The binder covers a surface formed mainly by two helices of Schizosaccharomyces pombe profilin, an actin-binding protein. The N-terminal helix offers many small and polar side chains, while the neighboring C-terminal helix contributes aliphatic residues and a tyrosine. The binder is an antibody Fv. No experiment stands behind the structures or outcomes described here; all are computed predictions.

Target sequence: MSWQAYVDTSLLGTGKIDRAAIVSRAGDSVWAASAGFNLSPQEIQGLAAGFQDPPSMFGTGIILAGQKYITIRAEGRSIYGKLQKEGIICVATKLCILVSHYPETTLPGEAAKITEALADYLVGVGY

Starting design: VH: QVQLVQSGAEVKKPGSSVKVSCKASGYTFSTKTIHWVRQAPGQGLEWMGIIVPRSGATYYNQRFKGRVTITADESTSTAYMELSSLRSEDTAVYYCARSDGMDQRLGYWGQGTLVTVSS VL: DIVMTQTPLSLSVTPGQPASISCRSSQSLLDGNIMTFLHWYLQKPGQSPQLLIYKISDRASGVPDRFSGSGSGTDFTLKISRVEAEDVGVYYCMQASPDLSTFGQGTKLEIK

Here is the predicted structure of the unmutated complex.
């Protein structure tokens, strides 16, 4: 099983997520990403730091793949952002962070449900 | 409504190749994973592989790796499965199916395509 | 690869009586290093397979509540509380992961 399969089939294959990545919880590596969803080292480090202090993300926003999202939720393992009618769902597990981008045709709650469900599974198997 | 319509039955000789098509309608083709499943006469279902049309990513059952190629054409909303180096034991009905959700459940199936491999 | 073993391979049931089909995986579907799910399909005579139960226990749209699924780990069960004539066909369990799916051998259900 490769991490790329989780991105490709479990996230993108739902039709509700159009770009996705899985990064290390420490924010130091990208384990898998959809084509063109290029997360810089600074961006994933900033995201990982956000999970250490979620309230701070309301002030800084969420910067991923060169876009700044307005933080609409940042608590516990979940950091969600919006940019116009699109958005980003970030969910941390023990060892990684799931990053899902959804287009305007996707309800934010659907994208969140899918991403949180994958996180639940990964936590359940030790990630 | 979602429909998957497959190409017609084929008769092939051993050693040749077959390419079965699966035309999708009733949804945005690029948004859902297409799987291929076969069933030999009187036998059970055998999963062959998947394609994610949005990215072109494919994953194959290793029993077929090297002989099966799955492709997709977004402009025609059609997925294809090509099986090469055909043998008599490849005689089967070949199905395409669309998964729904991240759990890979196969909610919509094509009508099946009979491929007969005989000398 | 995960091997899915169904028992029995066939059964004959008097209409109105219950039926139970077991599916066992060679590896736990809730343990280890793979994300995988358990689904059930019915293939009626002369038809393509149809989704019956997904994620162990959730009924697909239009599936009567006399069908139920349960189980965890390696052992899964499909039950039909009262078999009807329309239930004739072959039942398959399937484990589904992001890059591999595996079917059981099938269980043929007939009416006595």
């Amino acid at each position: 099983m490769s991490w790329q399969a989780y991105v490709d089939t479990s996230l993108l294959g739902t039709g509700k997520i159009d770009r996705a990545a899985i990064v290390s919880r420490a924010g130091d590596s990208v384990w898998a990403a959809s084509a063109g969803f290029n997360l810089s080292p600074q961006e994933i480090q900033g995201l990982a730091a956000g999970f250490q202090d979620p309230p701070s993300m309301f002030g800084t926003g969420i910067i991923l793949a060169g876009q700044k999202y307005i933080t609409i939720r940042a608590e516990g393992r979940s950091i969600y952002g919006k940019l116009q009618k699109e958005g980003i769902i970030c969910v941390a597990t023990k060892l990684c962070i799931l990053v899902s981008h959804y287009p305007e045709t996707t309800l934010p709650g659907e994208a969140a449900k899918i991403t949180e469900a994958l996180a639940d599974y990964l936590v359940g198997v030790g990630y | 409504q979602v429909q998957l319509v497959q190409s017609g039955a084929e008769v092939k000789k051993p050693g040749s190749s077959v390419k079965v098509s699966c035309k999708a309608s009733g949804y945005t083709f690029s948004t859902k994973t297409i799987h291929w499943v076969r069933q030999a006469p009187g036998q059970g279902l055998e999963w062959m592989g998947i394609i994610v049309p949005r990215s072109g990513a494919t994953y194959y059952n290793q029993r077929f790796k090297g002989r099966v190629t799955i492709t997709a054409d977004e402009s025609t909303s059609t997925a294809y499965m090509e099986l090469s180096s055909l043998r008599s034991e490849d005689t089967a009905v070949y199905y395409c199916a669309r998964s729904d959700g991240m759990d890979q459940r196969l909610g919509y199936w094509g009508q099946g395509t009979l491929v007969t491999v005989s000398s | 690869d995960i091997v899915m073993t169904q028992t029995p391979l066939s059964l004959s049931v008097t209409p109105g009586q219950p039926a139970s089909i077991s599916c066992r995986s060679s590896q736990s579907l809730l343990d280890g290093n793979i994300m995988t799910f358990l689904h059930w399909y019915l293939q009626k005579p002369g038809q393509s397979p149809q989704l019956l139960i997904y994620k162990i226990s959730d009924r697909a749209s239009g599936v009567p509540d006399r069908f139920s699924g349960s189980g965890s780990g390696t052992d899964f069960t499909l039950k039909i509380s009262r078999v009807e004539a329309e239930d004739v066909g072959v039942y398959y369990c399937m484990q589904a992961s992001p890059d591999l799916s595996t079917f059981g051998q099938g269980t043929k259900l007939e009416i006595k």

The prefixes H: and L: mark the binder's heavy and light chains, and residues without a prefix belong to profilin. Numbering runs sequentially along each chain and follows no antibody scheme.

In the starting model, H:Tyr59 of CDR-H2 lies against Ala5, Asp8 and Thr9 and hydrogen bonds to Asp8. H:Met102 of CDR-H3 bridges the helices at Ser10, Ala117 and Leu118. The CDR-L1 backbone bonds to Tyr6 and Tyr121, and L:Pro98 of CDR-L3 rests on the start of the N-terminal helix. Each variant is built on the running best, initially this design, and compared with it.

The first variant is H:Gly101His/H:Met102Asn, and the computed verdict is strongly detrimental. Before the change, H:Gly101 grazes Thr14 and H:Met102 spans both helices. Afterward the binder cannot be placed reliably, so no new contacts can be read. A short, polar amide is probably a poor substitute for methionine beside Ala117 and Leu118, although the histidine may share the blame.

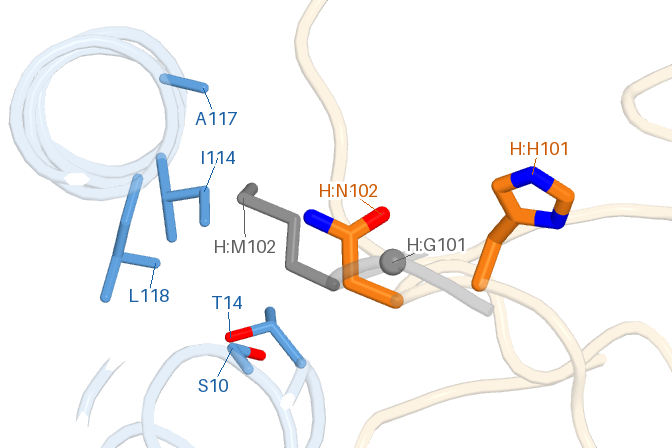
H:Gly101His/H:Met102Asn near Ser10, Thr14, Ala117 and Leu118, with old side chains in gray, new ones in orange and target residues in blue. Here and below, any dashes link polar atoms that lie close in one sampled model; the text follows the consensus of the predictions, so the two can differ.

L:Asn33Leu/L:Ser97Ile is predicted to leave binding about the same. In CDR-L1, the leucine turns glancing contacts into packing against Gly126 and Tyr127, and its backbone bonds to Tyr6. In CDR-L3, the isoleucine only brushes Met1, as the serine does. Among other shifts, H:Met102 trades Ala117 and Leu118 for Ile114. Gains and losses appear to cancel, and neither substitution is kept.

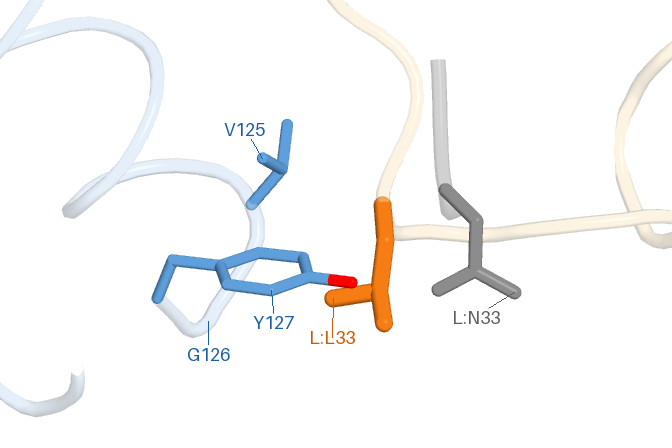
L:Asn33Leu beside Val125, Gly126 and Tyr127.

Carrying H:Tyr59Lys/L:Ile34Phe, the binder is expected to attach far less firmly. No dependable pose emerges, and the pair is discarded. Lysine might seem a natural partner for Asp8, but it lacks the flat ring that covers Ala5, Asp8 and Thr9 together. Losing that ring is a plausible cause, though the phenylalanine could also disturb CDR-L1, where the L:Ile34 backbone bonds to Tyr121.

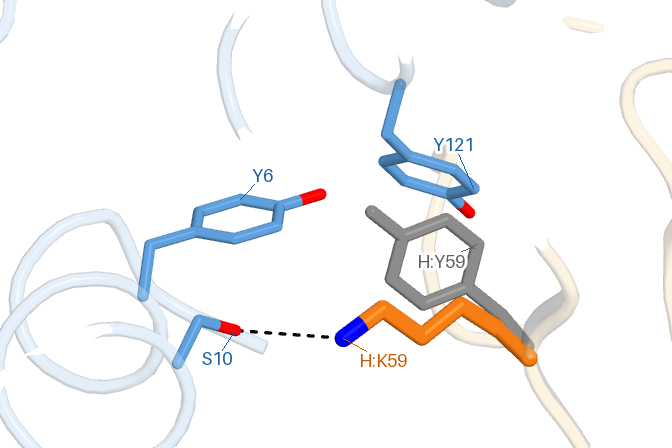
H:Tyr59Lys with Tyr6, Ser10 and Tyr121, the earlier binder superposed on the variant's pose.

With H:Gly101Trp, predicted affinity stays near that of the running best. The glycine's light touch on Thr14 gives way to an indole with no consistent target contact. New contacts appear elsewhere, including a hydrogen bond from H:Gln104 to Thr9, but bring no clear benefit. Added bulk seems to achieve little when it does not settle against the target, and the starting design stands.

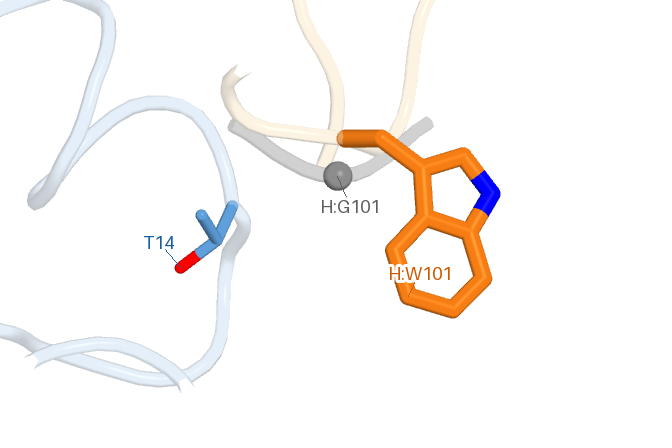
H:Gly101Trp near Thr14.

Adding H:Thr33Asn/L:Thr36Ser should make modelled binding slightly tighter. In CDR-H1, H:Thr33 scarcely reaches Gly13, whereas the asparagine hydrogen bonds to the backbone of Thr9. An amide is well suited to such exposed main-chain groups. In CDR-L1, the serine preserves the threonine's backbone bond to Tyr121. The new bond may explain the gain, perhaps offset by lost bonds from H:Lys32 to Thr14 and L:Ile34 to Tyr121, but neither substitution is tested alone. Both enter the running best.

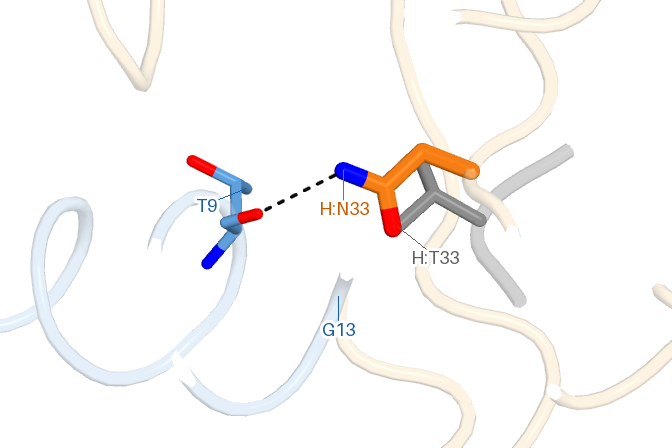
H:Thr33Asn beside Thr9 and Gly13.

H:Lys32Arg/H:Gly101Trp/H:Met102Leu is a probable improvement in computed binding. The arginine in CDR-H1 restores the bond to the Thr14 backbone. This time the tryptophan finds a hydrophobic partner, Ile114. The leucine keeps the methionine's packing against Ser10 but gives up Ala117, Leu118 and a backbone bond to Ser10. Since the same tryptophan alone makes no difference in the starting design, its value may depend on its neighbors, with the shorter leucine possibly leaving it room. All three substitutions are carried forward.

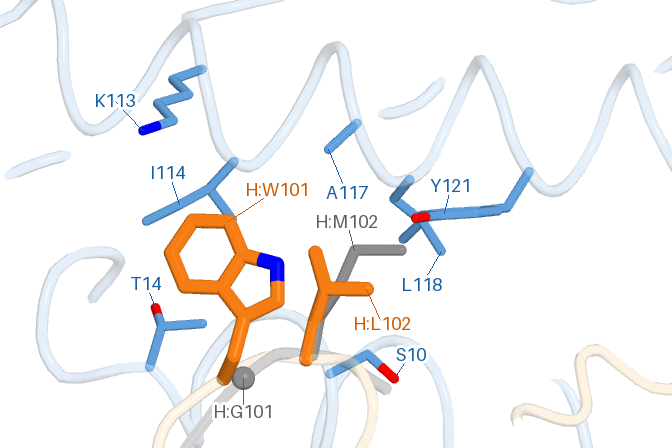
H:Gly101Trp/H:Met102Leu among Ser10, Thr14, Ile114, Ala117 and Leu118.

For H:Ala57Tyr, the predicted effect is severely detrimental. This CDR-H2 alanine sits against Asp8, and with tyrosine in its place the complex has no trustworthy arrangement. Because the substitution comes alone, the loss can be assigned to it: a space that accepts a methyl group probably cannot hold a phenol ring. The alanine stays.

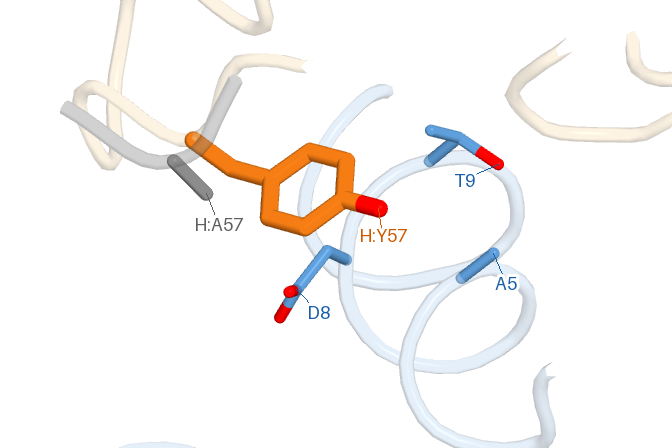
H:Ala57Tyr near Ala5, Asp8 and Thr9.

H:Asn33Tyr/H:Tyr59Leu/L:Asn33Leu is predicted to weaken binding greatly. The binder's position becomes uncertain, and the variant is dropped. It removes two side chains that hydrogen bond to the N-terminal helix, H:Asn33 at Thr9 and H:Tyr59 at Ala5 and Asp8. L:Asn33 only skims Met1 and Tyr127, and leucine is tolerated there in an earlier variant, so the heavy-chain changes are the likelier causes.

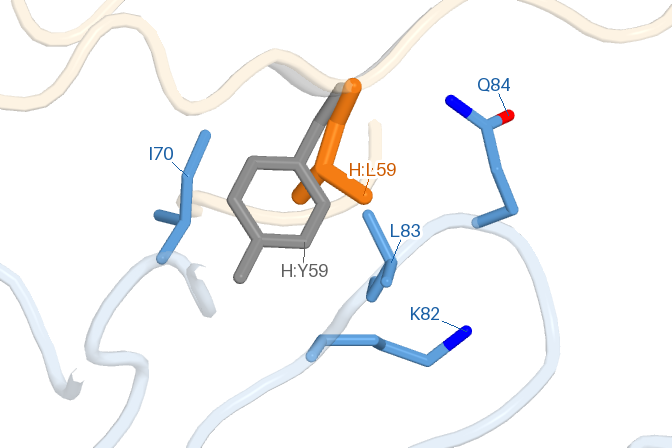
H:Tyr59Leu with Ile70, Lys82, Leu83 and Gln84, the earlier binder superposed on the variant's pose.

Carrying L:Leu30Val, the binder is expected to hold on with about equal firmness. Either side chain at this CDR-L1 position merely brushes Gly124 and Val125. Nearby, L:Leu29 gains a backbone bond to Tyr121 and L:Met35 exchanges Leu118 for Met1 and Trp3, while CDR-H1 loses some contact. Trimming a residue at the rim seems to matter little, and the change is not kept.

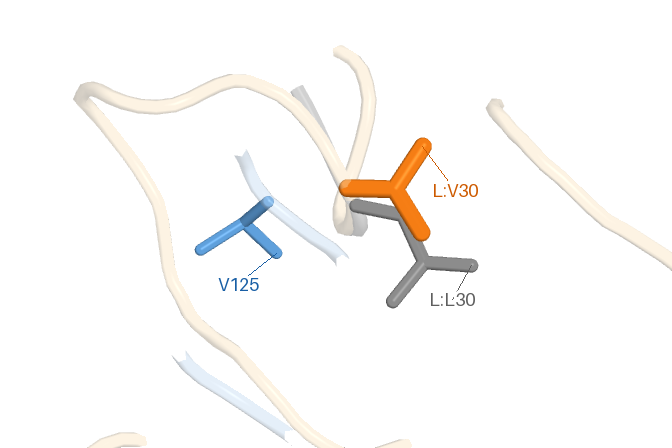
L:Leu30Val beside Val125.

With L:Asn33Gly, predicted affinity improves over the running best. The asparagine is only marginally in touch with Met1 and Tyr127, and the glycine has no stable contact, so local interactions do not explain the gain. The notable change is in the heavy chain, where H:Trp101 adds packing against Ser10 and Thr14 and a backbone bond to Ser10, while CDR-H1 loses its bonds to Thr14 and Gly15. Glycine allows unusual backbone angles and may relax CDR-L1 enough for the Fv to seat differently. This variant becomes the running best.

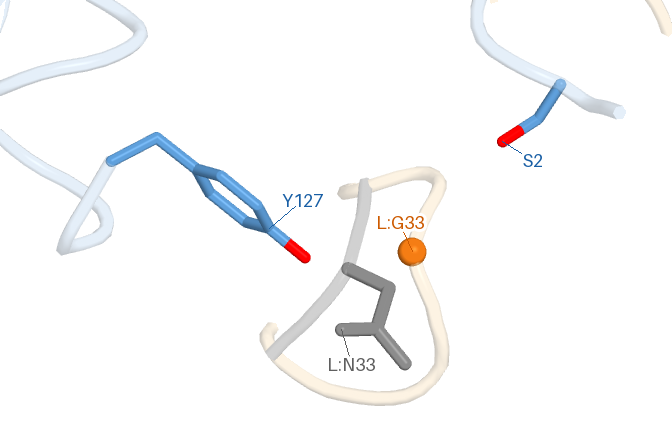
L:Asn33Gly near Ser2 and Tyr127.

Adding H:Ala57Ser/H:Trp101Gly should make computed binding weaker. The serine lies more closely against Asp8 than the alanine now does. The glycine, however, replaces none of the tryptophan's contacts with Ser10, Thr14, Ile114 and Ala117. Losing this bridge between the helices probably outweighs the new packing elsewhere, at Gly15 and Ser10. Neither substitution is retained.

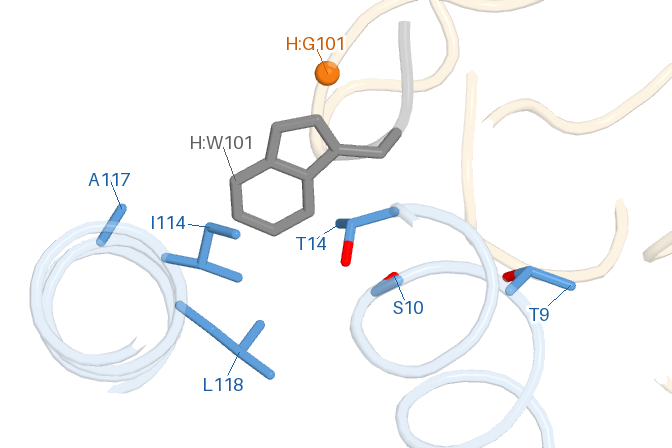
H:Trp101Gly among Ser10, Thr14, Ile114 and Ala117.

H:Trp101Leu/L:Asp99Met is a large predicted impairment. It yields no reliable complex and is set aside. Leucine is hydrophobic but may be too small to cover both helices as the indole does. The methionine also removes a charge from CDR-L3, where L:Asp99 rests against Ala5, and the two effects cannot be separated.

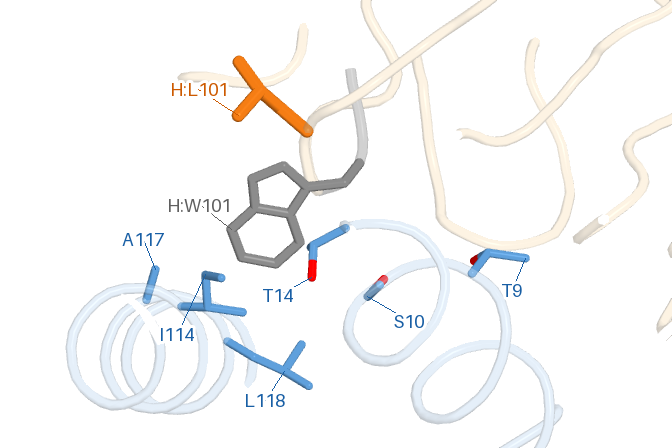
H:Trp101Leu among Ser10, Thr14, Ile114 and Ala117.

For H:Thr31Ser/H:Trp101Gly, the computed verdict is strongly detrimental. In CDR-H1, the serine grazes Gly13 through Gly15 much as the threonine does. The glycine again forfeits the tryptophan's contacts, and new packing by H:Leu102 on Ser10 and Ala117 does not compensate. Every variant that removes the tryptophan fares worse, which suggests it now anchors the interface, though the contacts do not show why this loss exceeds that of H:Ala57Ser/H:Trp101Gly. The running best is unchanged.

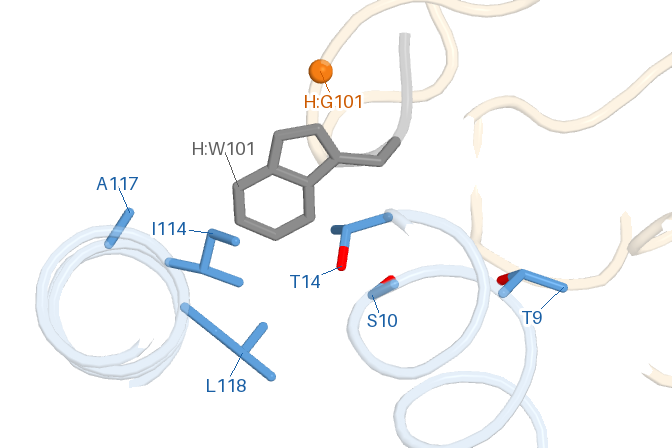
H:Trp101Gly with Thr9, Ser10, Thr14, Ile114, Ala117 and Leu118.

L:Ser36Val/L:Pro98Thr/L:Asp99Ile is predicted to weaken binding sharply. In the running best, L:Pro98 fits against Ala5 and Tyr6 with its backbone bonded to Thr9, L:Asp99 adjoins Ala5, and L:Ser36 lightly touches Tyr121. The variant has no well-defined pose and is rejected. Proline's rigid ring may hold CDR-L3 in a shape that two adjacent beta-branched residues cannot reproduce, although any of the three substitutions could contribute.

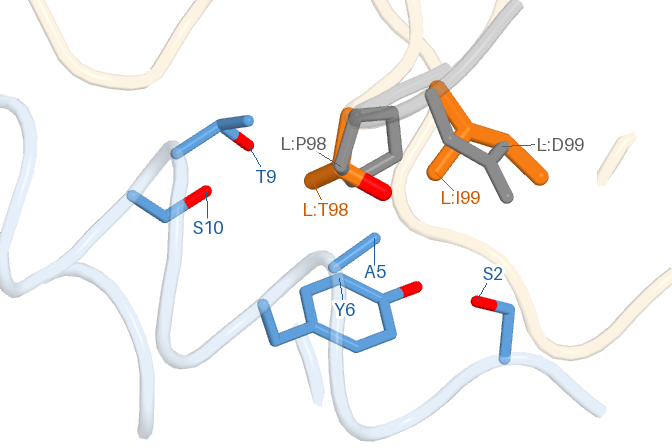
L:Pro98Thr/L:Asp99Ile near Ala5, Tyr6 and Thr9.

The best design overall carries H:Lys32Arg/H:Thr33Asn/H:Gly101Trp/H:Met102Leu/L:Asn33Gly/L:Thr36Ser. It is predicted to bind far better than the starting design, and its interface is modelled with confidence.

Final design: VH: QVQLVQSGAEVKKPGSSVKVSCKASGYTFSTRNIHWVRQAPGQGLEWMGIIVPRSGATYYNQRFKGRVTITADESTSTAYMELSSLRSEDTAVYYCARSDWLDQRLGYWGQGTLVTVSS VL: DIVMTQTPLSLSVTPGQPASISCRSSQSLLDGGIMSFLHWYLQKPGQSPQLLIYKISDRASGVPDRFSGSGSGTDFTLKISRVEAEDVGVYYCMQASPDLSTFGQGTKLEIK

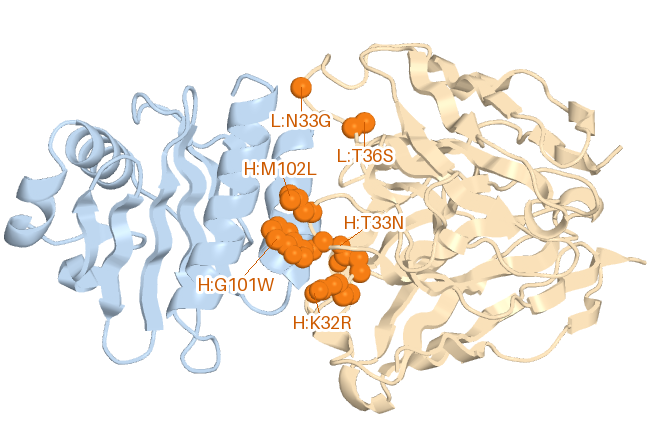
The final complex, with profilin in pale blue, the binder in pale orange and side chains that differ from the start as orange spheres.

On this target, the predictions favor a binder that grips the N-terminal helix and reaches across to the C-terminal one. The grip uses a hydrogen-bonding aromatic at H:Tyr59 for Ala5, Asp8 and Thr9, and a compact amide at H:Asn33 for the Thr9 backbone. Aliphatic H:Ile50 and H:Val52 also meet Thr9, while L:Pro98 and L:Asp99 cover the region around Ala5. The reach comes from a large aromatic at H:Trp101, provided its surroundings let it lie across Ser10, Thr14, Ile114 and Ala117, with H:Leu102 beside it on Leu118. In CDR-L1, L:Phe37 packs against Tyr121, and L:Met35 covers Val125 and Tyr127 while its backbone bonds to Tyr6 and Tyr121. The flexible L:Gly33 is favored even without a contact of its own.

The predictions disfavor a bulky ring in place of H:Ala57. Less certainly, because these changes come in combinations, they also disfavor replacing H:Tyr59, shrinking a seated H:Trp101, putting a short polar residue in place of H:Leu102, or altering the L:Pro98 and L:Asp99 pair.